# Side-chain replacements in a minibinder against a Flavobacteriaceae PAS domain-containing protein

The target is a PAS domain-containing protein from Flavobacteriaceae.

Target sequence: MKEAKRKTELKKVRTFANRFNWKNDLDAAFAEHEYEALIITDLDQTIRWVNEGFTTMTGYSKKFALNKTPKFLQGKKTSIASKKNIKEKITQGRPFKETIINYKKDKTPYTCEVKIIPLYNEKTTHFIAFEKQIV

Starting binder sequence: MSEEEIKKLLEKLAKEPDTVMSEIVPVLLTPKGKKVLAKFMKGRPGATKLQKEFFQKLLKTDDEKEAKKIIKEYIVKDYEEIEKE

In silico complex, binder last:
């Protein structure tokens, strides 16, 4: 059941990979990481693509989220430490996992597991986040 | 920076604008950068309508904020085109 959605979403991500010449093993990344939402950002964390699972998880439309940083998902319970950890790890050029409290459009808080992978050719050009709500 | 290096940045700007914006903007505000851009535009008969409009706007601006705005607007439209592929 979920295999067809994963395959369709992997194909969509490959259109960006072809354009940006990403060298990543995307088959392995999609097989290894469980997710509900997918987000592709540029180096400045500006959202450039999201899947439909993002809209389901957050309540925000694709049009609203595109060309913004994920800052709009943060709120009172979003830990300063979590934000700092993500900001620091983003610069390290390696895959990482972090947990952060985000807020849906209706202001409901949720705990999000975020697995972030640098997308690269000769150097990192983008990030993809595999996101799953865990509470 | 050499004309050849600027030309390579312009090729990347057309295809991967996210990756070169901070590097290319200062260059395009120089007379040398403008000259290379004008020459680059003449040598691309296969450029898309979006790309032609984008480079024409960049050629006309001398302002850093305006150049960044033009590139950001191009990026938005470019991602829309990629997703349709």
């Amino acid at each position: 059941m979920k295999e067809a959605k994963r395959k369709t979403e992997l194909k969509k991500v490959r259109t960006f990979a072809n354009r940006f010449n990403w060298k990543n093993d995307l088959d392995a990344a999609f097989a290894e990481h469980e997710y509900e939402a997918l987000i592709i950002t540029d180096l400045d964390q500006t959202i450039r693509w999201v899947n439909e699972g993002f809209t389901t998880m957050t309540g925000y439309s694709k049009k609203f989220a595109l060309n913004k940083t994920p800052k709009f998902l943060q709120g009172k319970k979003t830990s300063i430490a979590s934000k700092k950890n993500i900001k620091e790890k983003i610069t390290q050029g390696r895959p990482f996992k972090e947990t952060i409290i985000n807020y849906k459009k209706d202001k409901t808080p949720y705990t999000c597991e975020v697995k972030i992978i640098p997308l690269y050719n000769e150097k990192t050009t983008h990030f993809i986040a595999f996101e799953k709500q865990i509470v | 920076m050499s004309e050849e290096e600027i030309k390579k940045l312009l090729e990347k700007l057309a295809k991967e604008p996210d990756t070169v914006m901070s590097e290319i903007v200062p260059v395009l505000l120089t007379p040398k950068g403008k000259k290379v851009l004008a020459k680059f535009m003449k040598g691309r008969p296969g450029a898309t309508k979006l790309q032609k409009e984008f480079f024409q706007k960049l050629l006309k601006t001398d302002d850093e904020k305006e150049a960044k705005k033009i590139i950001k607007e191009y990026i938005v439209k470019d991602y829309e085109e990629i997703e349709k592929e």

All structures and binding effects described here are computed estimates that await experimental confirmation.

## Trial 1: Asp18Ser

The binder is altered by Asp18Ser in helix 2, and its predicted grip on the target stays about as it was. Asp18 forms a salt bridge with target Arg48 but also lies near the like-charged target Asp42. Serine gives up the bridge and only grazes Asp42, while binder Lys15 stops resting against target Arg19. Removing an attraction and a repulsion together may explain the even result. The starting design remains the running best.

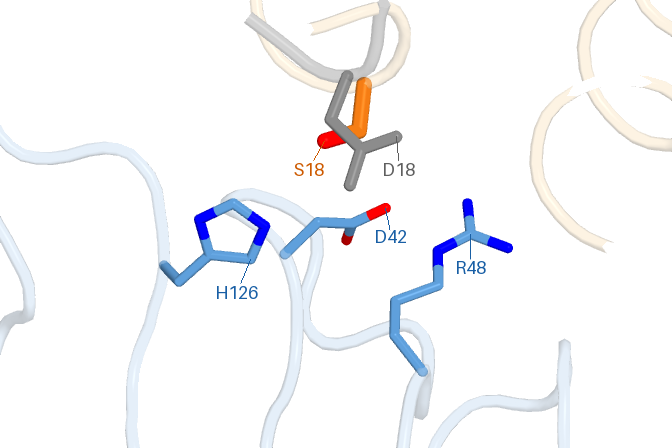
Asp18Ser beside target Asp42, Arg48 and His126, with the old side chain in gray, the new one in orange and target residues in blue. Here and below, any dashes link polar atoms that lie close in one sampled model; some don't hold up in repeat predictions, and the text doesn't count them.

## Trial 2: Glu16Gln

The Glu16Gln variant is predicted to bind the target better. In the loop after helix 1, glutamine keeps the contact that glutamate makes with target Phe20 and adds a hydrogen bond to the backbone of target Arg19. Binder Glu85 also gains a salt bridge with Arg19. An amide can donate a hydrogen bond where a carboxylate cannot, which plausibly contributes to the gain. Gln16 is carried forward.

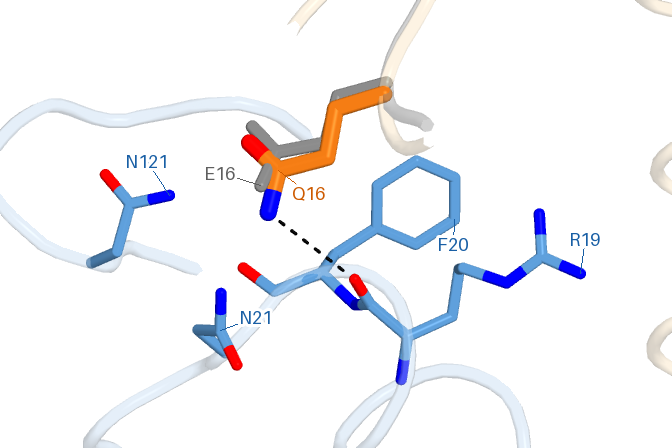
Glu16Gln with target Arg19, Phe20, Asn21 and Asn121.

## Trial 3: Val76Ala

Val76Ala in helix 5 of the binder is expected to lower affinity for the target. Valine lightly touches target Arg48 and Asn67, whereas alanine reaches only Asn67. A new salt bridge between binder Glu83 and target Lys12 does not compensate. Valine's bulk may matter more than its light contacts suggest, and it is retained.

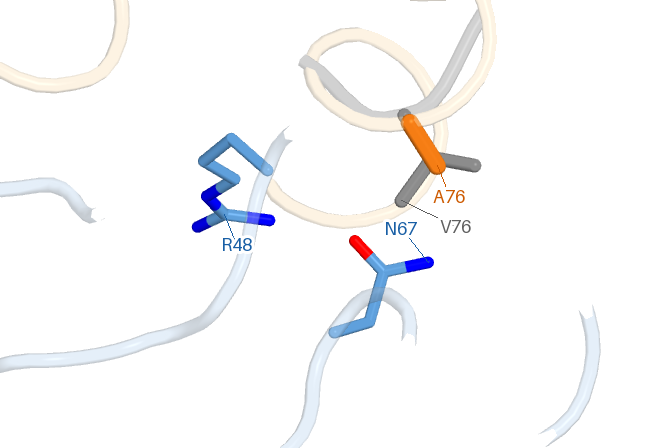
Val76Ala with target Arg48 and Asn67.

## Trial 4: Val76Ser

The Val76Ser variant should bind the target less tightly than the running best. Serine donates or accepts a hydrogen bond at target Asn67 but no longer reaches target Arg48. Binder Glu83 again pairs with target Lys12, and binder Glu85 loses its bridge to target Arg19. Since both small residues fare worse, the position seems to favor nonpolar volume over an extra hydrogen bond. Val76 stays.

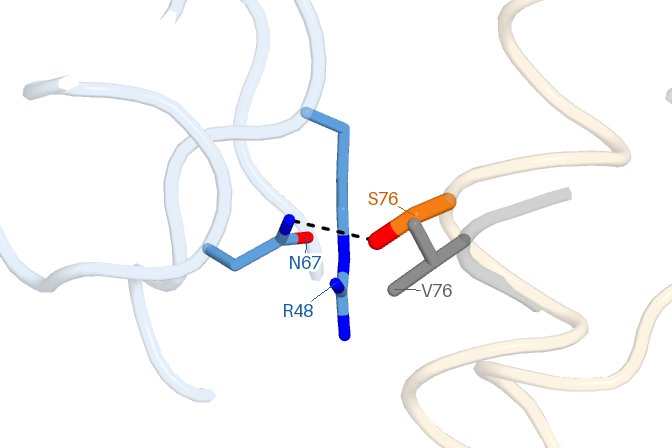
Val76Ser with target Arg48 and Asn67.

## Trial 5: Thr19Val

Thr19Val leaves the design an about equally good binder in the prediction. Both side chains, in helix 2, lie against target Thr125. Valine has nearly the shape of threonine, with a methyl in place of the hydroxyl, so this contact probably depends more on shape than on polarity. The running best is unchanged.

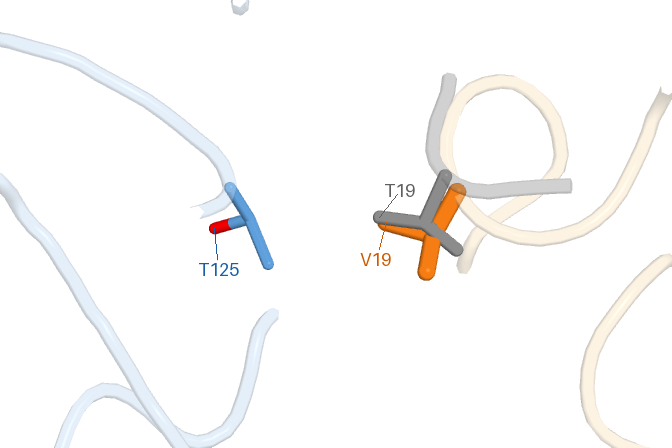
Thr19Val with target Thr125.

## Trial 6: Ala14Gly

The binder is altered by Ala14Gly in helix 1, and its modelled hold on the target is essentially unchanged. Alanine and glycine both only brush target Arg19, so the methyl group appears to add little to the interface. The replacement is not adopted.

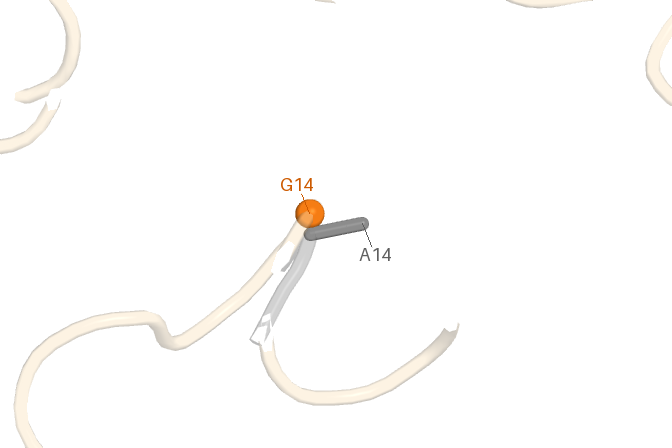
Ala14Gly, with no target residue close enough to be drawn.

## Trial 7: Asp18Asn

The Asp18Asn variant brings no clear gain or loss in predicted binding. In the running best, binder Asp18 hydrogen-bonds to target His126 while sitting near the negative charge of target Asp42. Asparagine keeps the His126 bond and both touches and hydrogen-bonds to Asp42. Binder Tyr79 also gains a hydrogen bond to Asp42, but the bridge from binder Glu85 to target Arg19 disappears. The chemistry near Asp42 looks more favorable, yet it yields no net benefit, and Asp18 stays.

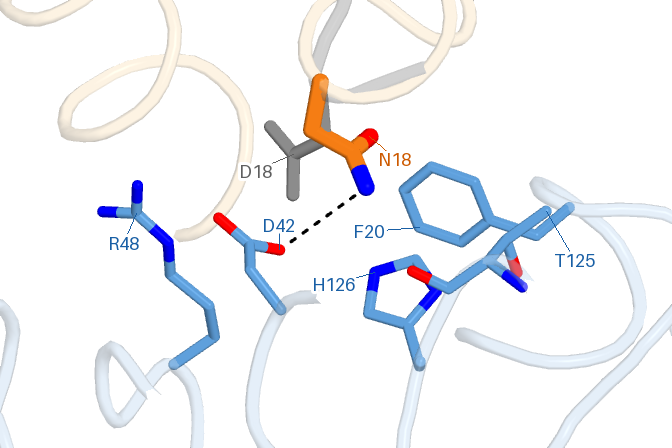
Asp18Asn with target Phe20, Asp42, Arg48, Thr125 and His126.

## Trial 8: Ile82Ser

Ile82Ser in the binder is expected to lower affinity sharply. From helix 5, isoleucine nestles against Thr15, Phe16, Arg19 and Phe20 on a target helix. With serine, the complex cannot be modelled reliably, so no new contacts can be described. A small polar side chain probably leaves this largely nonpolar patch uncovered. Ile82 is retained.

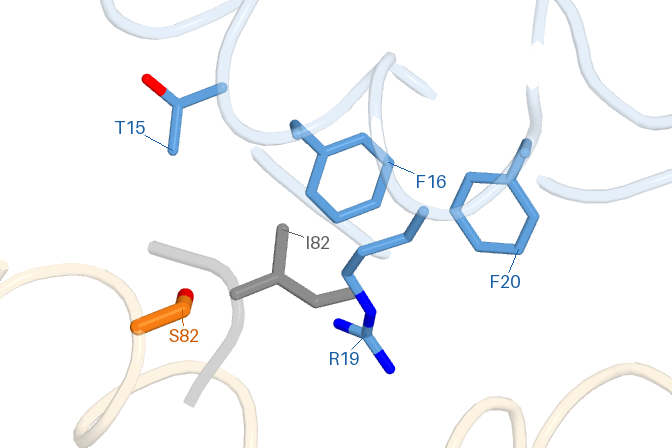
Ile82Ser with target Thr15, Phe16, Arg19 and Phe20.

## Trial 9: Ile82Asp

The Ile82Asp variant should bind far less tightly than the running best. Again, no dependable bound arrangement emerges. Aspartate could in principle pair with target Arg19, but it would bring a charge against target Phe16 and Phe20 in place of isoleucine's hydrocarbon. Together with the serine result, this suggests that position 82 needs a substantial hydrophobic side chain. The replacement is discarded.

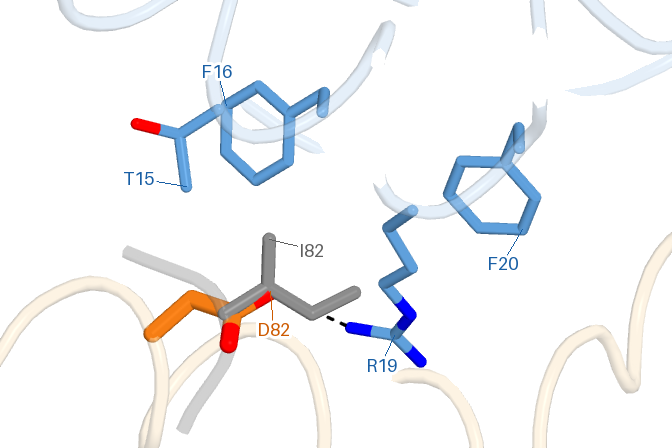
Ile82Asp with target Thr15, Phe16, Arg19 and Phe20.

## Trial 10: Tyr79Glu

Tyr79Glu leaves the design a much weaker binder by prediction. The tyrosine, in helix 5, lies against target Phe16, Phe20 and Arg48 and hydrogen-bonds to target His126. The glutamate variant has no trustworthy modelled placement on the target. The likely cause is the loss of an aromatic ring and the arrival of a charge beside the phenylalanines, which the nearby arginine does not offset. Tyr79 stays in the running best.

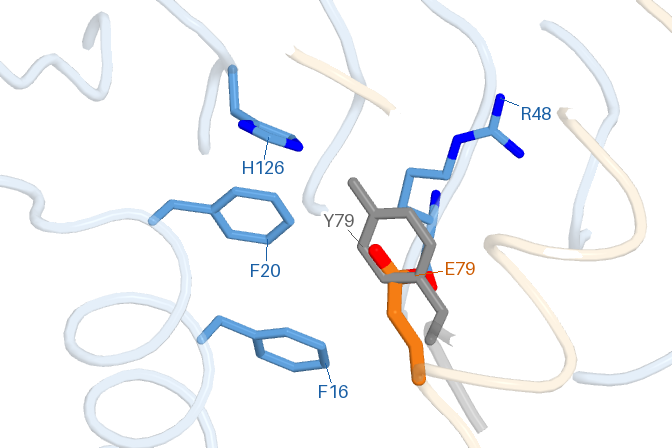
Tyr79Glu with target Phe16, Phe20, Arg48 and His126.

## Trial 11: Glu85Val

The binder is altered by Glu85Val at its C-terminus, and its predicted grip is greatly loosened. Glutamate forms a salt bridge with target Arg19, whereas valine makes no lasting contact with the target. The lost charge pairing may contribute, but the same bridge vanishes in the Asp18Asn variant without a net penalty. The contacts therefore do not explain the size of the drop. Glu85 is kept.

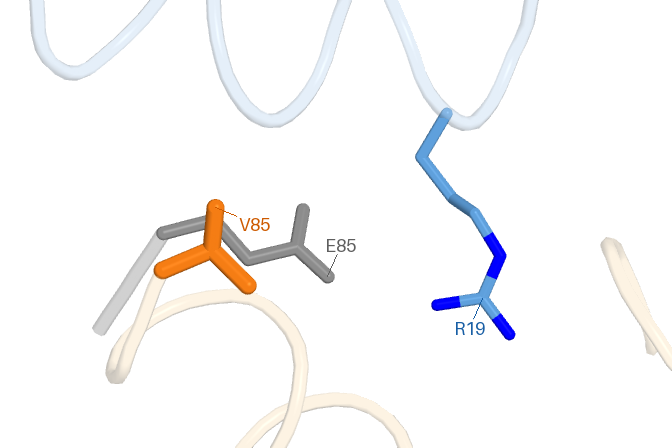
Glu85Val with target Arg19.

## Trial 12: Met41Ala

The Met41Ala variant is computed to bind about as well as the running best. Neither methionine nor alanine at this helix 3 position makes persistent contact with the target, which is consistent with the neutral result. The replacement is not carried forward.

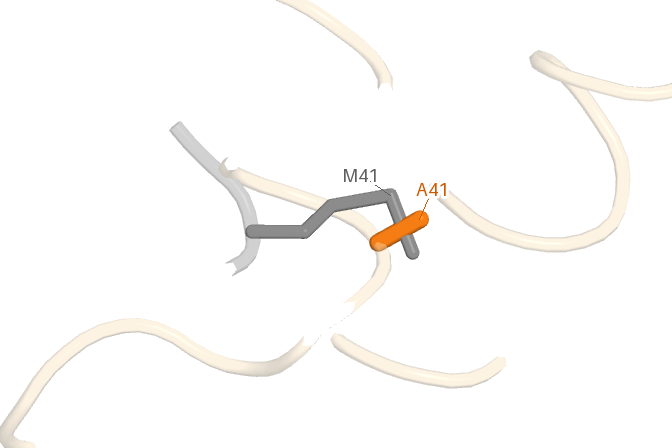
Met41Ala, with the old binder laid onto the new pose and no target residue close enough to be drawn.

## Trial 13: Lys72Asp

Lys72Asp in helix 5 of the binder is expected to raise affinity for the target. Lysine makes no stable target contact. Aspartate forms a salt bridge with target Arg48 and rests against target Asn67, with which it also shares a backbone hydrogen bond. Reversing the charge plausibly draws this part of the helix toward the arginine.

The surrounding interface shifts too. Binder Ile75 now meets target Arg48, binder Val76 meets target Leu66, and binder Thr19 meets target Phe20. Binder Asp18 is no longer close to target Asp42, while binder Ile82 and Glu83 lose their packing with target Phe20 and Trp49, respectively. Asp72 joins Gln16 in the running best.

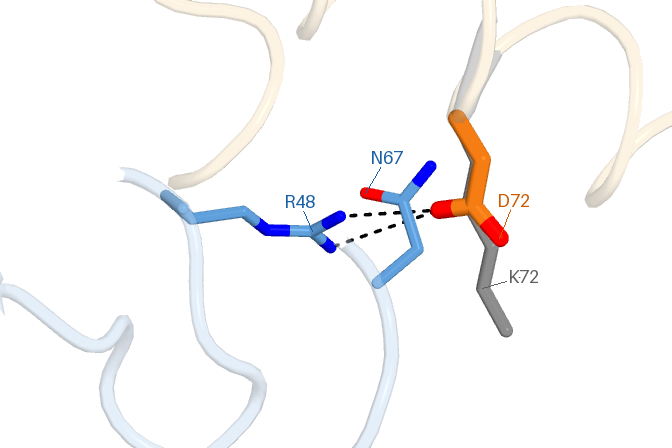
Lys72Asp with target Arg48 and Asn67, the old binder laid onto the new pose.

## Trial 14: Asp72Val

The Asp72Val variant should bind much less tightly than the running best. Valine still touches target Asn67, but the backbone hydrogen bond and the salt bridge to target Arg48 are gone. Binder Val76 loses target Leu66, and binder Glu83 shifts its packing from target Phe16 to Lys12 and Trp49. Aspartate outperforms both lysine and valine, which points to the negative charge as the useful feature. Asp72 stays.

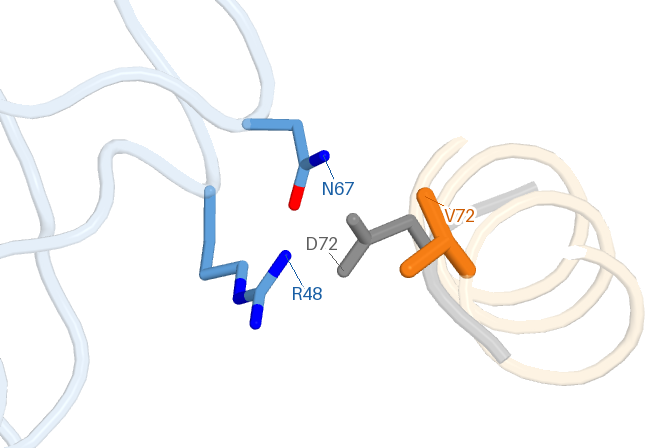
Asp72Val with target Arg48 and Asn67.

## Trial 15: Asp18Ser with Gln16 and Asp72 present

Asp18Ser now leaves the design a weaker binder in the prediction. Here Asp18 lies against target Phe20 and His126 and hydrogen-bonds to the histidine, whereas serine contacts only target Asp42. Binder Gln16 loses its hydrogen bond to the target Arg19 backbone, and binder Thr19 and Tyr79 part from target Phe20 and Trp49, respectively. Binder Glu83 gains packing with target Lys12 and Trp49.

The same replacement is neutral in the starting design, where Asp18 lacks the His126 bond and sits near a like charge. Its cost thus appears to depend on what aspartate is doing in that particular design. Asp18 is retained.

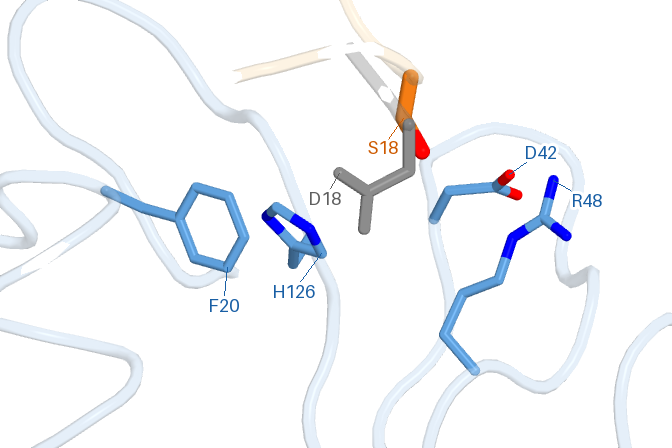
Asp18Ser with target Phe20, Asp42, Arg48 and His126.

## Trial 16: Asp18Trp

The binder is altered by Asp18Trp, and its predicted hold on the target is greatly weakened. The variant gives no credible bound structure to compare with aspartate's contacts at target Phe20 and His126. Aspartate, asparagine and serine can all be accommodated, so the large indole ring probably does not fit. The running best is unchanged.

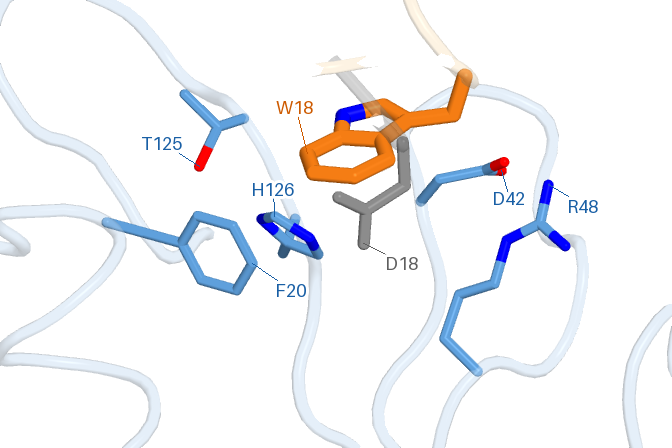
Asp18Trp with target Phe20, Asp42, Arg48, Thr125 and His126.

## Trial 17: Tyr79Phe

The Tyr79Phe variant is predicted to bind the target better. Phenylalanine keeps tyrosine's packing with target Phe16, Phe20, Arg48 and Trp49 and adds target Ile40, while giving up the hydrogen bond to target His126. Taken with the glutamate result, this suggests that the ring is what matters and that the site prefers it without a hydroxyl.

Elsewhere, binder Ala14 gains a backbone hydrogen bond with target Arg19, while binder Gln16 loses its contacts with target Arg19 and Phe20. Binder Asp18 leaves Phe20 and again forms a salt bridge with target Arg48, close to the like-charged target Asp42. Phe79 is carried forward.

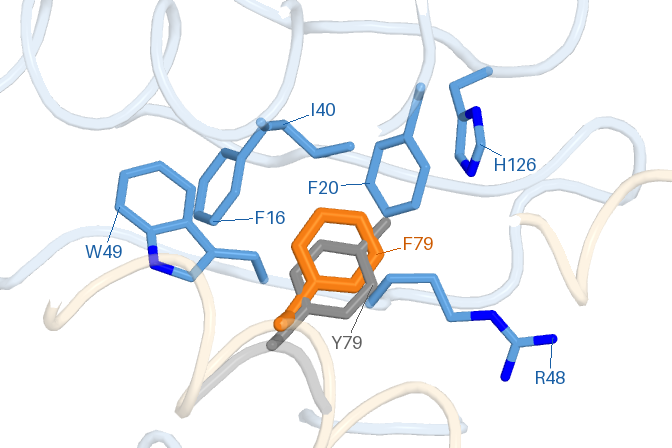
Tyr79Phe with target Phe16, Phe20, Ile40, Arg48, Trp49 and His126.

## The design with Glu16Gln, Lys72Asp and Tyr79Phe

The best design overall combines these replacements. It is predicted to bind far better than the starting design, and its interface is modelled with confidence.

Final binder sequence: MSEEEIKKLLEKLAKQPDTVMSEIVPVLLTPKGKKVLAKFMKGRPGATKLQKEFFQKLLKTDDEKEAKKIIDEYIVKDFEEIEKE

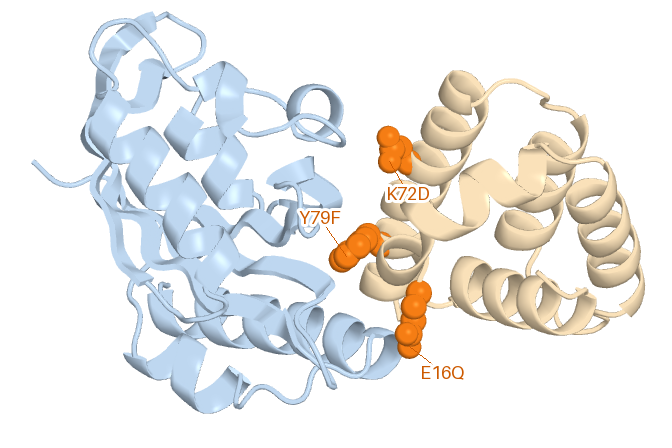
The whole final complex, with the target in pale blue, the binder in pale orange and the side chains that differ from the start as orange spheres.

## What the target wants from a binder

The predictions favor an interface carried mainly by binder helix 5. At its center, an aromatic ring at position 79, preferably phenylalanine, and a hydrophobic side chain such as isoleucine at 82 cover the patch around target Phe16 and Phe20. Position 76 does better with valine than with smaller residues.

Around this core, the predictions favor acidic residues facing the target's basic ones. Binder Asp72 pairing with target Arg48 is the best-supported case. Binder Asp78 also pairs with target Arg19, and binder Glu83 with target Lys12 and Lys62, although neither is tested by replacement. Position 18 suits a compact polar residue that can hydrogen-bond to target His126. Glutamine is favored over glutamate at 16, and glutamate over valine at 85, though neither holds a steady target contact in the final model. Binder positions 14, 19 and 41 tolerate the replacements tried.

The predictions argue against a negative charge at 79 or 82, small side chains at 76 or 82, lysine or valine at 72, and a bulky ring at 18.